# Single substitutions in a minibinder against an AbiEii toxin

The binder covers a largely helical surface of the AbiEii nucleotidyl transferase toxin, from a type IV toxin–antitoxin system of Pseudonocardiaceae. Small and hydrophobic side chains line the middle of this surface, with loops and charged residues, mostly basic, around it. The 69-residue minibinder meets it with two helices.

Target sequence: MVDHEVRRIGALDPRDQRTFEIKVAGPAALLVSKIVKIAERREQPHRLKPKDGLDVLRLLRAIDTAPLASSLARVAEDELPSTVVAGAVEDLRGLAGGPEELLPRLAAEAEMGFSDPDEIKMSVVVLVEDLLQEFDGLRRR

Starting binder sequence: NEEEEEKKELKEEIIDFLDDMFDKAIEAAEKAWKKTEDEEELIAIILFMFIASFIYLKLRAAIKEYFNQ

Backbone model:
């Protein structure tokens, strides 16, 4: 309810562009944070939390791919060390390179009993692929 | 060899503590997000999550850089 209602209210309110920009910029930083943590814990499976994978999927579903990719590129250039963002992007490629990789498996595990795990896994893979294609397109020149 | 392993263990311990604190901060914000129906409070929670993520990433990078020198 809350995250869905905020997006709809933002679209109808004259303040929407400030709220939308905050939401898009915040999720980019949060996405990087989740990926850094998941990637580090790859070697420590007992510290992995399936909810972190689900949070990544939720972020990818909540934000249009092109704005998210743009925010990620801006954060890399202006606000965070570029090596941190570049490292997270490279980790994301490996973590979601196929439906049986770690990130899709975590998201599906968190939704076990509520959603089709194969659908969840493919959603992660497709959305990450779309994000990476947009991000890579912005970095080329 | 033994000094390098002790330094690696300390770095990992500090990073694990920071990760855990960040996890708790985000979980608290998500719980508050689910409870709130006030738009101003919702915006504040989102802003907190953004700021916390930014600080977390900067601290994490600084810790790693310190231990790699």
């Amino acid at each position: 309810m809350v995250d869905h209602e905020v997006r709809r209210i933002g679209a109808l309110d004259p303040r929407d562009q400030r709220t939308f920009e905050i939401k898009v910029a915040g999720p980019a930083a949060l996405l990087v944070s989740k990926i850094v943590k998941i990637a580090e814990r790859r070697e420590q499976p007992h510290r992995l939390k399936p909810k972190d994978g689900l949070d990544v999927l939720r972020l990818l579903r909540a934000i249009d791919t092109a704005p998210l990719a743009s925010s990620l590129a801006r954060v890399a250039e202006d606000e965070l060390p570029s090596t941190v963002v570049a490292g997270a992007v490279e980790d994301l490629r490996g973590l979601a390179g196929g439906p049986e990789e770690l990130l899709p498996r975590l998201a599906a595990e968190a939704e076990m009993g509520f959603s089709d795990p194969d659908e969840i896994k493919m959603s992660v893979v497709v959305l990450v692929e779309d994000l990476l294609q947009e991000f890579d397109g912005l970095r080329r020149r | 060899n033994e000094e390098e392993e002790e330094k690696k263990e300390l770095k990992e311990e500090i990073i694990d503590f920071l990760d855990d604190m960040f996890d708790k901060a985000i979980e608290a914000a998500e719980k508050a997000w689910k409870k709130t129906e006030d738009e101003e409070e919702l915006i504040a929670i989102i802003l907190f999550m953004f700021i916390a993520s930014f600080i977390y990433l900067k601290l994490r990078a600084a810790i790693k850089e310190y231990f790699n020198q």

At the outset, F50, S53, F54, Y56 and L57 of the binder's second helix lie along target A25 to V36 and the loop at E79 and L80. Acidic residues of its first helix face target K37, R41, R47, K49 and K51.

All structures and binding outcomes here are computed predictions, not measurements. Each mutant is compared with the template, the best design up to that point.

## 1. R60->L

R60->L, in the second helix, is predicted to be harmless. The arginine rests against target V36 and forms a salt bridge with E40, whereas leucine only grazes both. The bridge appears dispensable in this template, but leucine offers no advantage, and R60 stays.

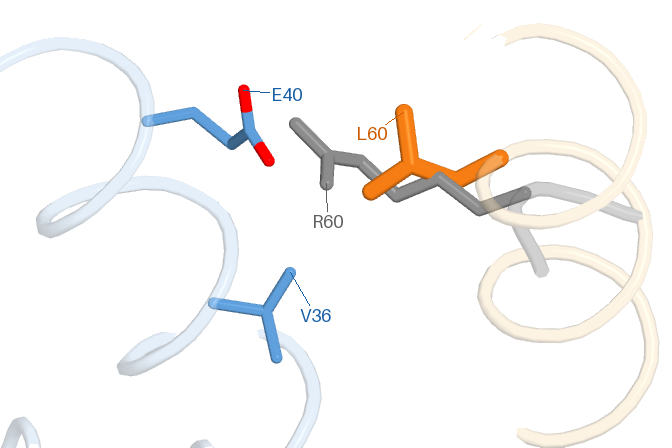
R60->L beside target V36 and E40, with the old side chain in gray, the new one in orange and target residues in blue. Here and below, any dashes link polar atoms that lie close in one sampled model; the text counts only contacts that most of the models share.

## 2. S53->H

Predicted affinity holds steady with S53->H in the second helix. Histidine keeps the serine's contact with target A29, reaches L30 and hydrogen-bonds to its backbone. Elsewhere, binder D20 and E39 pair with target K49 and K23, and binder I43 meets target T19. The added contacts bring no net benefit, so serine remains.

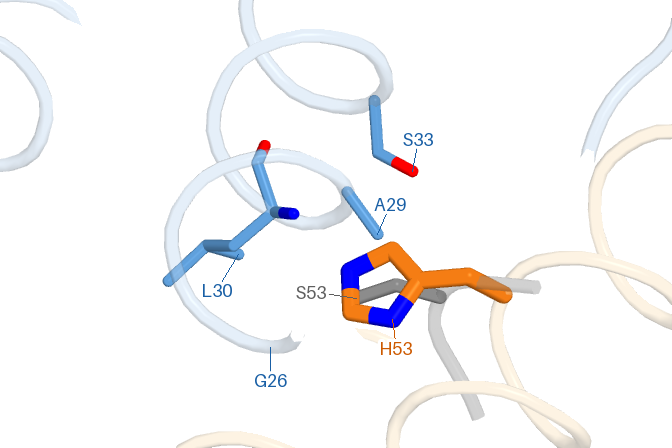
S53->H with target G26, A29, L30 and S33.

## 3. D23->F

D23->F, in the first helix, makes little difference to predicted binding. The aspartate forms salt bridges with target K37, R41 and K49 but also sits near the acidic D52. Phenylalanine instead lies against target L30, S33, K34 and K37. Nonpolar contact and relief from repulsion may offset the lost bridges. The template keeps D23.

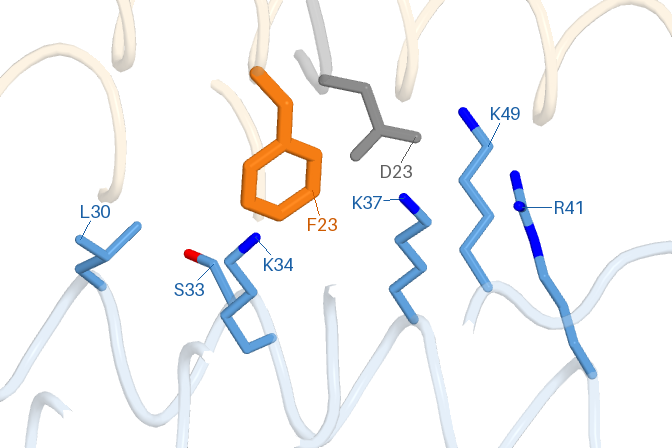
D23->F among target L30, S33, K34, K37, R41 and K49.

## 4. D19->Y

With D19->Y, also in the first helix, predicted affinity is about level. The aspartate lies against target K37, but the mutant cannot be placed reliably on the target. The result therefore says little about whether tyrosine fits here, and it is not adopted.

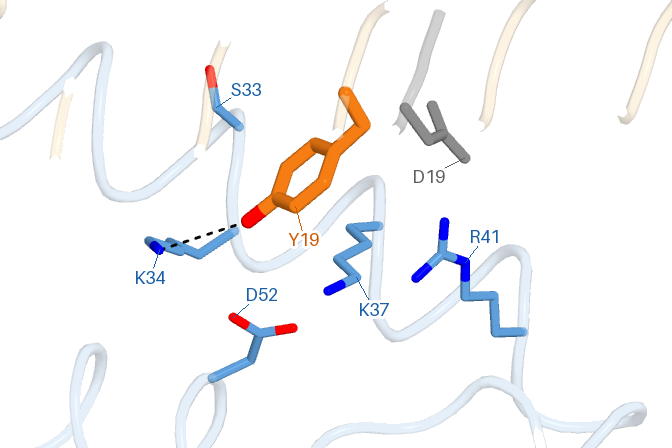
D19->Y with target S33, K34, K37, R41 and D52.

## 5. E27->H

E27->H is predicted to be helpful. This first-helix glutamate forms a salt bridge with target K49, while histidine makes no lasting contact. Further along the helix, binder W33 gains contact with target I9. A small shift in how the binder sits might be responsible, since the contacts at position 27 do not explain the gain. This mutant becomes the template.

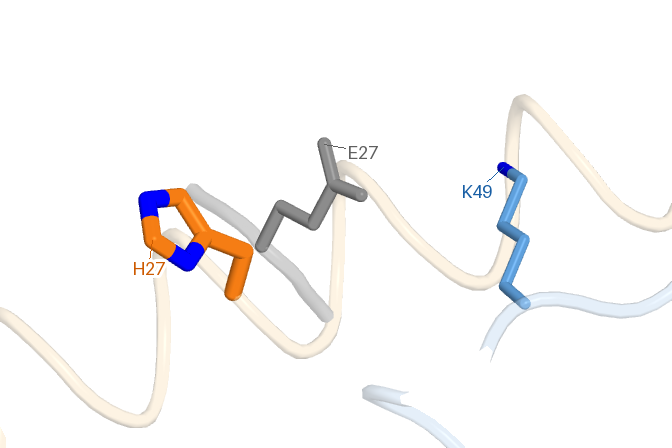
E27->H near target K49.

## 6. E12->F

Predicted affinity rises with E12->F, early in the first helix. Glutamate only brushes target Q44, whereas phenylalanine settles against both Q44 and R47. An aromatic ring can cover the methylene groups of such long side chains and interact favorably with arginine's positive charge. That plausibly outweighs the loss of binder D23's bridge to target K49 and the approach of binder R60 to target R47. F12 is carried forward.

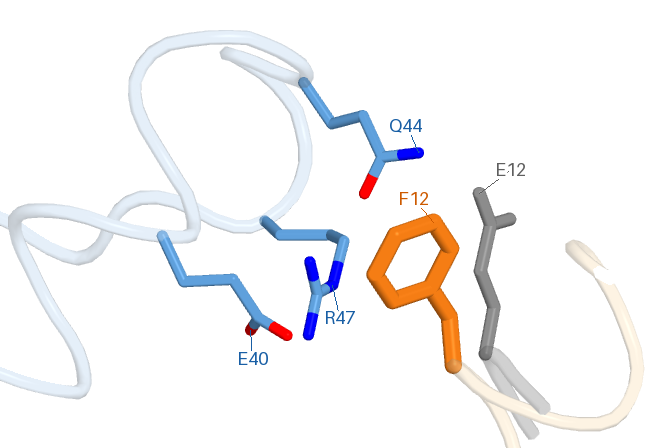
E12->F with target E40, Q44 and R47.

## 7. R60->F

R60->F is predicted to be very harmful. In the current template, the arginine pairs with target E40, although it also lies near the positive R41 and R47. Phenylalanine makes contact with V36 and E40 but cannot complement the acid's charge. Losing the bridge may matter more now than it did for leucine in the starting design. R60 stays.

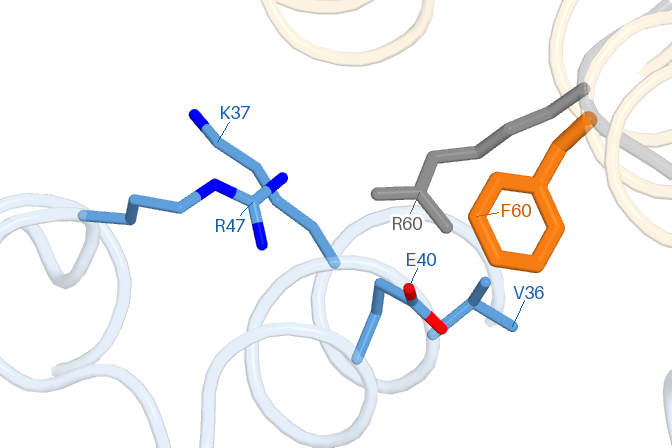
R60->F with target V36, K37, E40 and R47.

## 8. R60->Q

Predicted affinity falls sharply with R60->Q. Glutamine is polar but uncharged, and it only skims target V36, K37 and E40. Binder I15, D19 and S53 gain contacts with target E40, R41 and S33, respectively, while binder D20 loses its bridge to target K49.

Neither an aromatic nor a neutral polar residue replaces arginine in this template, which suggests a role for the E40 bridge. The earlier leucine result shows that it is not required in every setting. The template is unchanged.

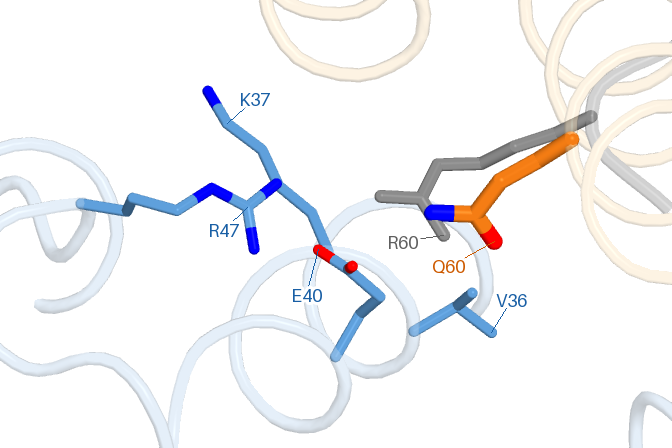
R60->Q with target V36, K37, E40 and R47.

## 9. L57->R

L57->R, in the second helix, causes a large drop in predicted affinity. Leucine sits snugly against target S33 and V36, while arginine keeps only a faint contact with S33. Binder F22 also leaves target S33, and binder E39 loses its bridge to target K23. A long, charged side chain probably suits this partly hydrophobic patch poorly, and L57 is retained.

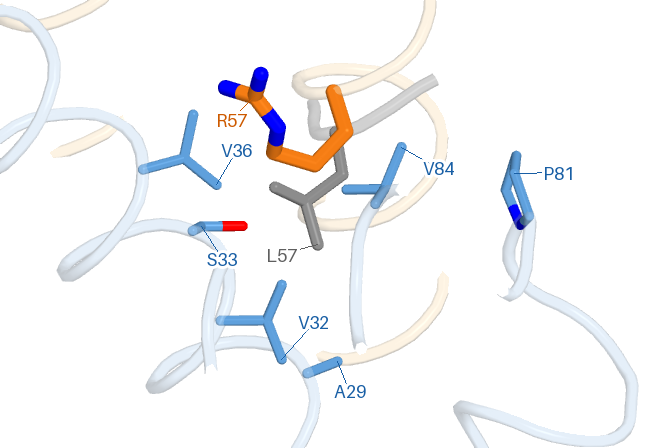
L57->R with target A29, V32, S33, V36, P81 and V84.

## 10. E39->G

E39->G, near the start of the second helix, is predicted to be harmless. Removing the side chain abolishes its salt bridge with target K23, and glycine makes no consistent contact. The bridge seems to contribute little, as is common for ion pairs exposed to water. With nothing gained, E39 stays.

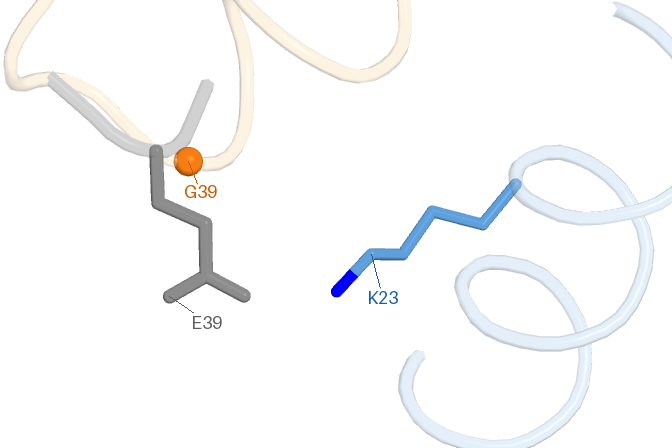
E39->G beside target K23.

## 11. E39->D

E39->D leaves predicted affinity essentially unchanged. Aspartate keeps the charge but is a methylene shorter, and it does not sustain the bridge to target K23. Together with the glycine result, this suggests a tolerant position. The template again keeps glutamate.

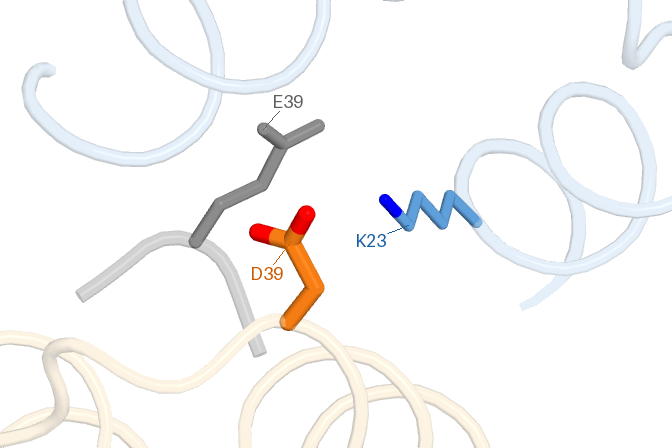
E39->D beside target K23.

## 12. F12->K

Predicted affinity falls steeply with F12->K. The ring that covers target Q44 and R47 is gone, and the mutant has no dependable binding pose. A positive charge near R47 could be repulsive, but the uncertain structure cannot confirm this. F12 remains.

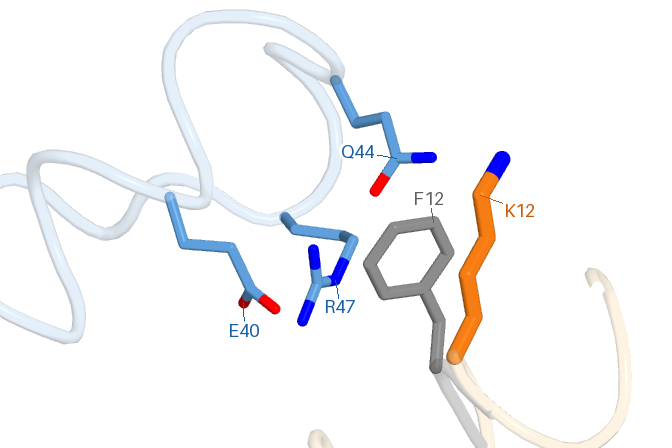
F12->K, laid onto the template's pose, with target E40, Q44 and R47.

## 13. F12->N

F12->N is predicted to be harmful, though less so than lysine. The small, polar asparagine makes only glancing contact with target Q44 and R47. Glutamate, lysine and asparagine all fare worse than phenylalanine, which suggests that this site rewards a broad nonpolar face. The template keeps F12.

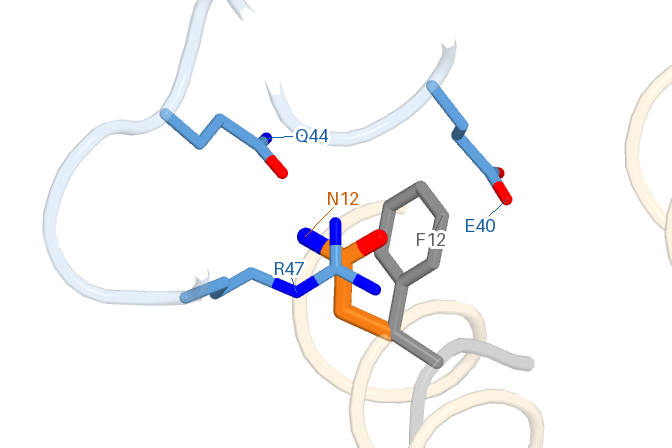
F12->N with target E40, Q44 and R47.

## 14. M49->I

M49->I, midway along the second helix, is predicted to be helpful. Methionine hardly reaches target L30, whereas isoleucine fits against both G26 and L30. Glycine leaves a shallow hollow on a helix surface, and the branched, less flexible isoleucine may fill it better. This mutant is the new template.

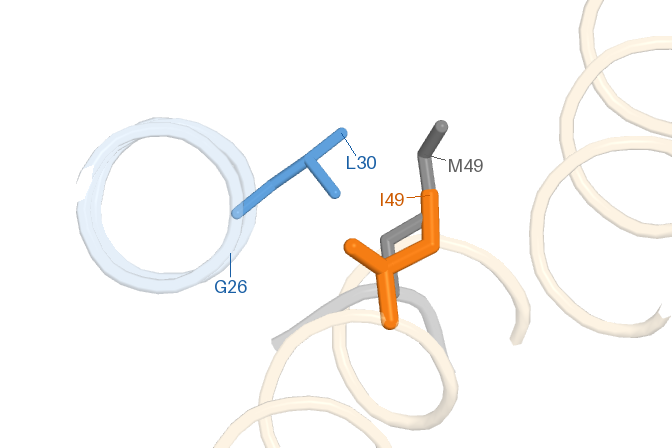
M49->I with target G26 and L30.

## 15. D23->E

D23->E lowers predicted affinity markedly. In this template, aspartate bridges to target K34 and K37 while lying near D52, and glutamate does the same. The losses occur on the other helix, where binder I49 leaves target L30 and binder F50 leaves target G26. The longer side chain may preserve its bridges by displacing the binder from the hydrophobic patch. D23 is kept.

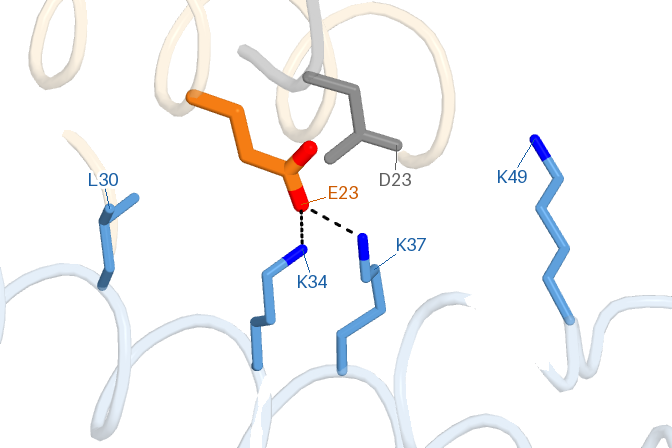
D23->E with target L30, K34, K37 and K49.

## 16. I46->L

Predicted affinity rises with I46->L in the second helix. Isoleucine contacts target K23, and leucine extends this to I9 and P27. Binder W33 also gains a hydrogen bond to the backbone of target R7, and binder I43 meets target K23. Leucine branches farther from the backbone than its isomer, which may let it span these residues and seat this end of the binder more closely. L46 joins the template.

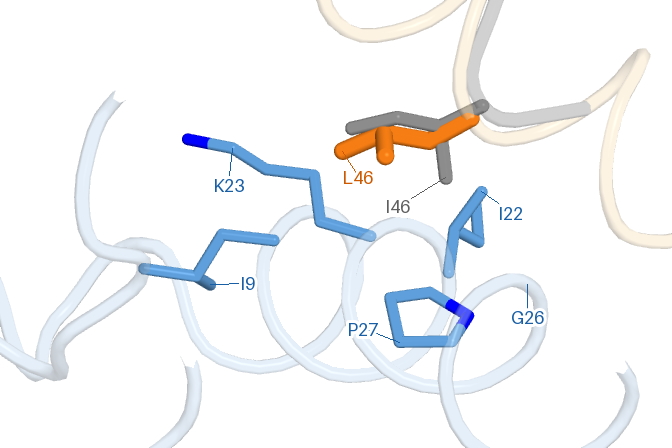
I46->L with target I9, I22, K23, G26 and P27.

## 17. I43->L

I43->L, one helical turn earlier, is predicted to be harmless. Isoleucine lies against target T19 and K23, and leucine trades these for I22. The exchange appears even, so the benefit of leucine at position 46 does not extend to this site. I43 stays.

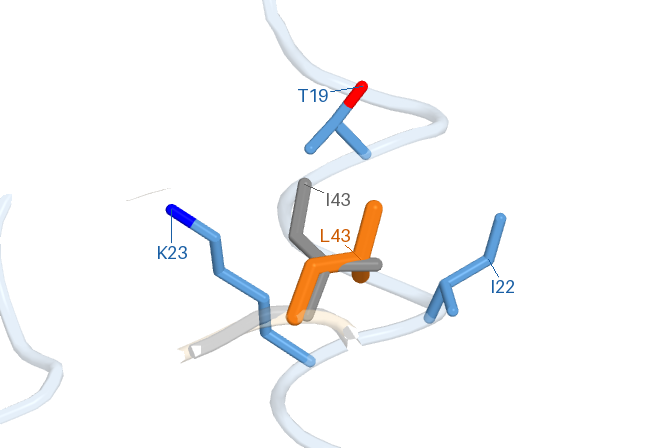
I43->L with target T19, I22 and K23.

## 18. D23->G

D23->G is predicted to be strongly harmful. Glycine gives up the bridges to target K34 and K37 and makes no stable contact. Binder F54 gains target P81, but binder W33 loses V6, I9 and its hydrogen bond to the R7 backbone. Glycine may also loosen the helix.

Charge alone cannot explain position 23, since glutamate keeps it and fares badly, while phenylalanine lacks it and is tolerated in the starting design. How well the side chain fits between the two proteins may matter as much. Aspartate is retained.

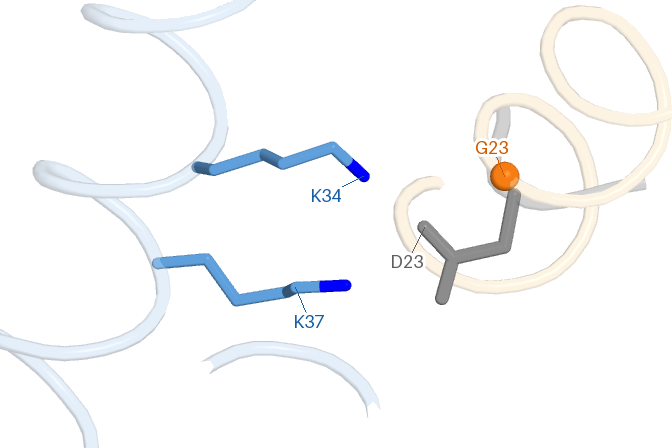
D23->G with target K34 and K37.

## 19. F50->M

F50->M, in the second helix, has no clear effect on predicted affinity. Phenylalanine covers target A25, G26 and A29. Methionine keeps A25 and G26, and binder F54 takes over the contact with A29. An aromatic ring thus seems unnecessary here if the patch stays covered. The template keeps F50.

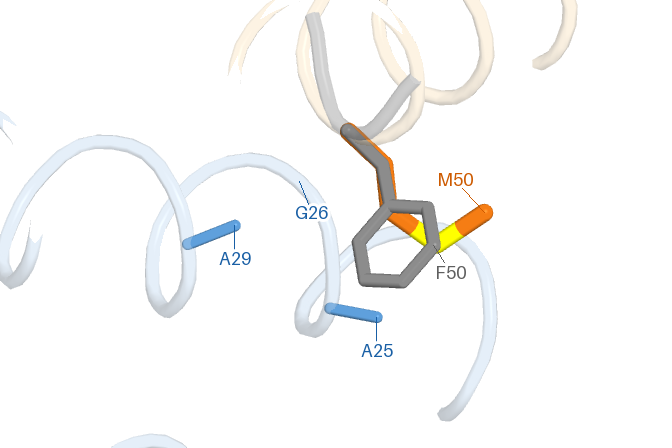
F50->M with target A25, G26 and A29.

## The final design and what the target favors

The best design is E12->F/E27->H/I46->L/M49->I. Its predicted binding is far better than that of the starting design, and its interface is modelled with confidence.

Final binder sequence: NEEEEEKKELKFEIIDFLDDMFDKAIHAAEKAWKKTEDEEELIAILLFIFIASFIYLKLRAAIKEYFNQ

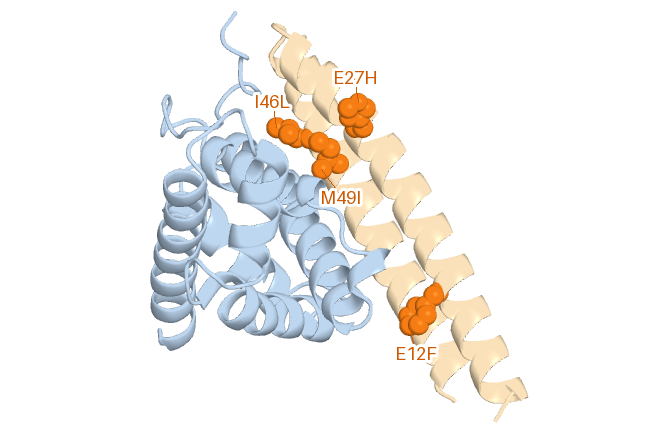
The final complex, with the target in pale blue, the binder in pale orange and the side chains that differ from the start as orange spheres.

The predictions favor well-fitted hydrophobic side chains along the binder's second helix: leucine at 46 against target I9, K23 and P27, isoleucine at 49 over G26 and L30, and leucine at 57 against V32, S33 and V36. Phenylalanine or methionine serves at 50. On the first helix, they favor phenylalanine at 12 against target Q44 and R47, and histidine over glutamate at 27, for reasons that remain unclear. Binder W33 holds the loop from target V6 to I9 in the model, although it is never substituted.

Among charged residues, the predictions favor keeping binder D23 against target K34 and K37, and binder R60 against target E40. Both tolerate a substitution in the starting design but not those tried in later templates. Binder positions 39, 43 and 53 accept the changes tried without benefit. The substitutions to avoid are lysine or asparagine at 12, glutamate or glycine at 23, arginine at 57, and phenylalanine or glutamine at 60. Across these mutants, the clearest predicted gains come with closer nonpolar fit, while the value of a salt bridge depends on its setting.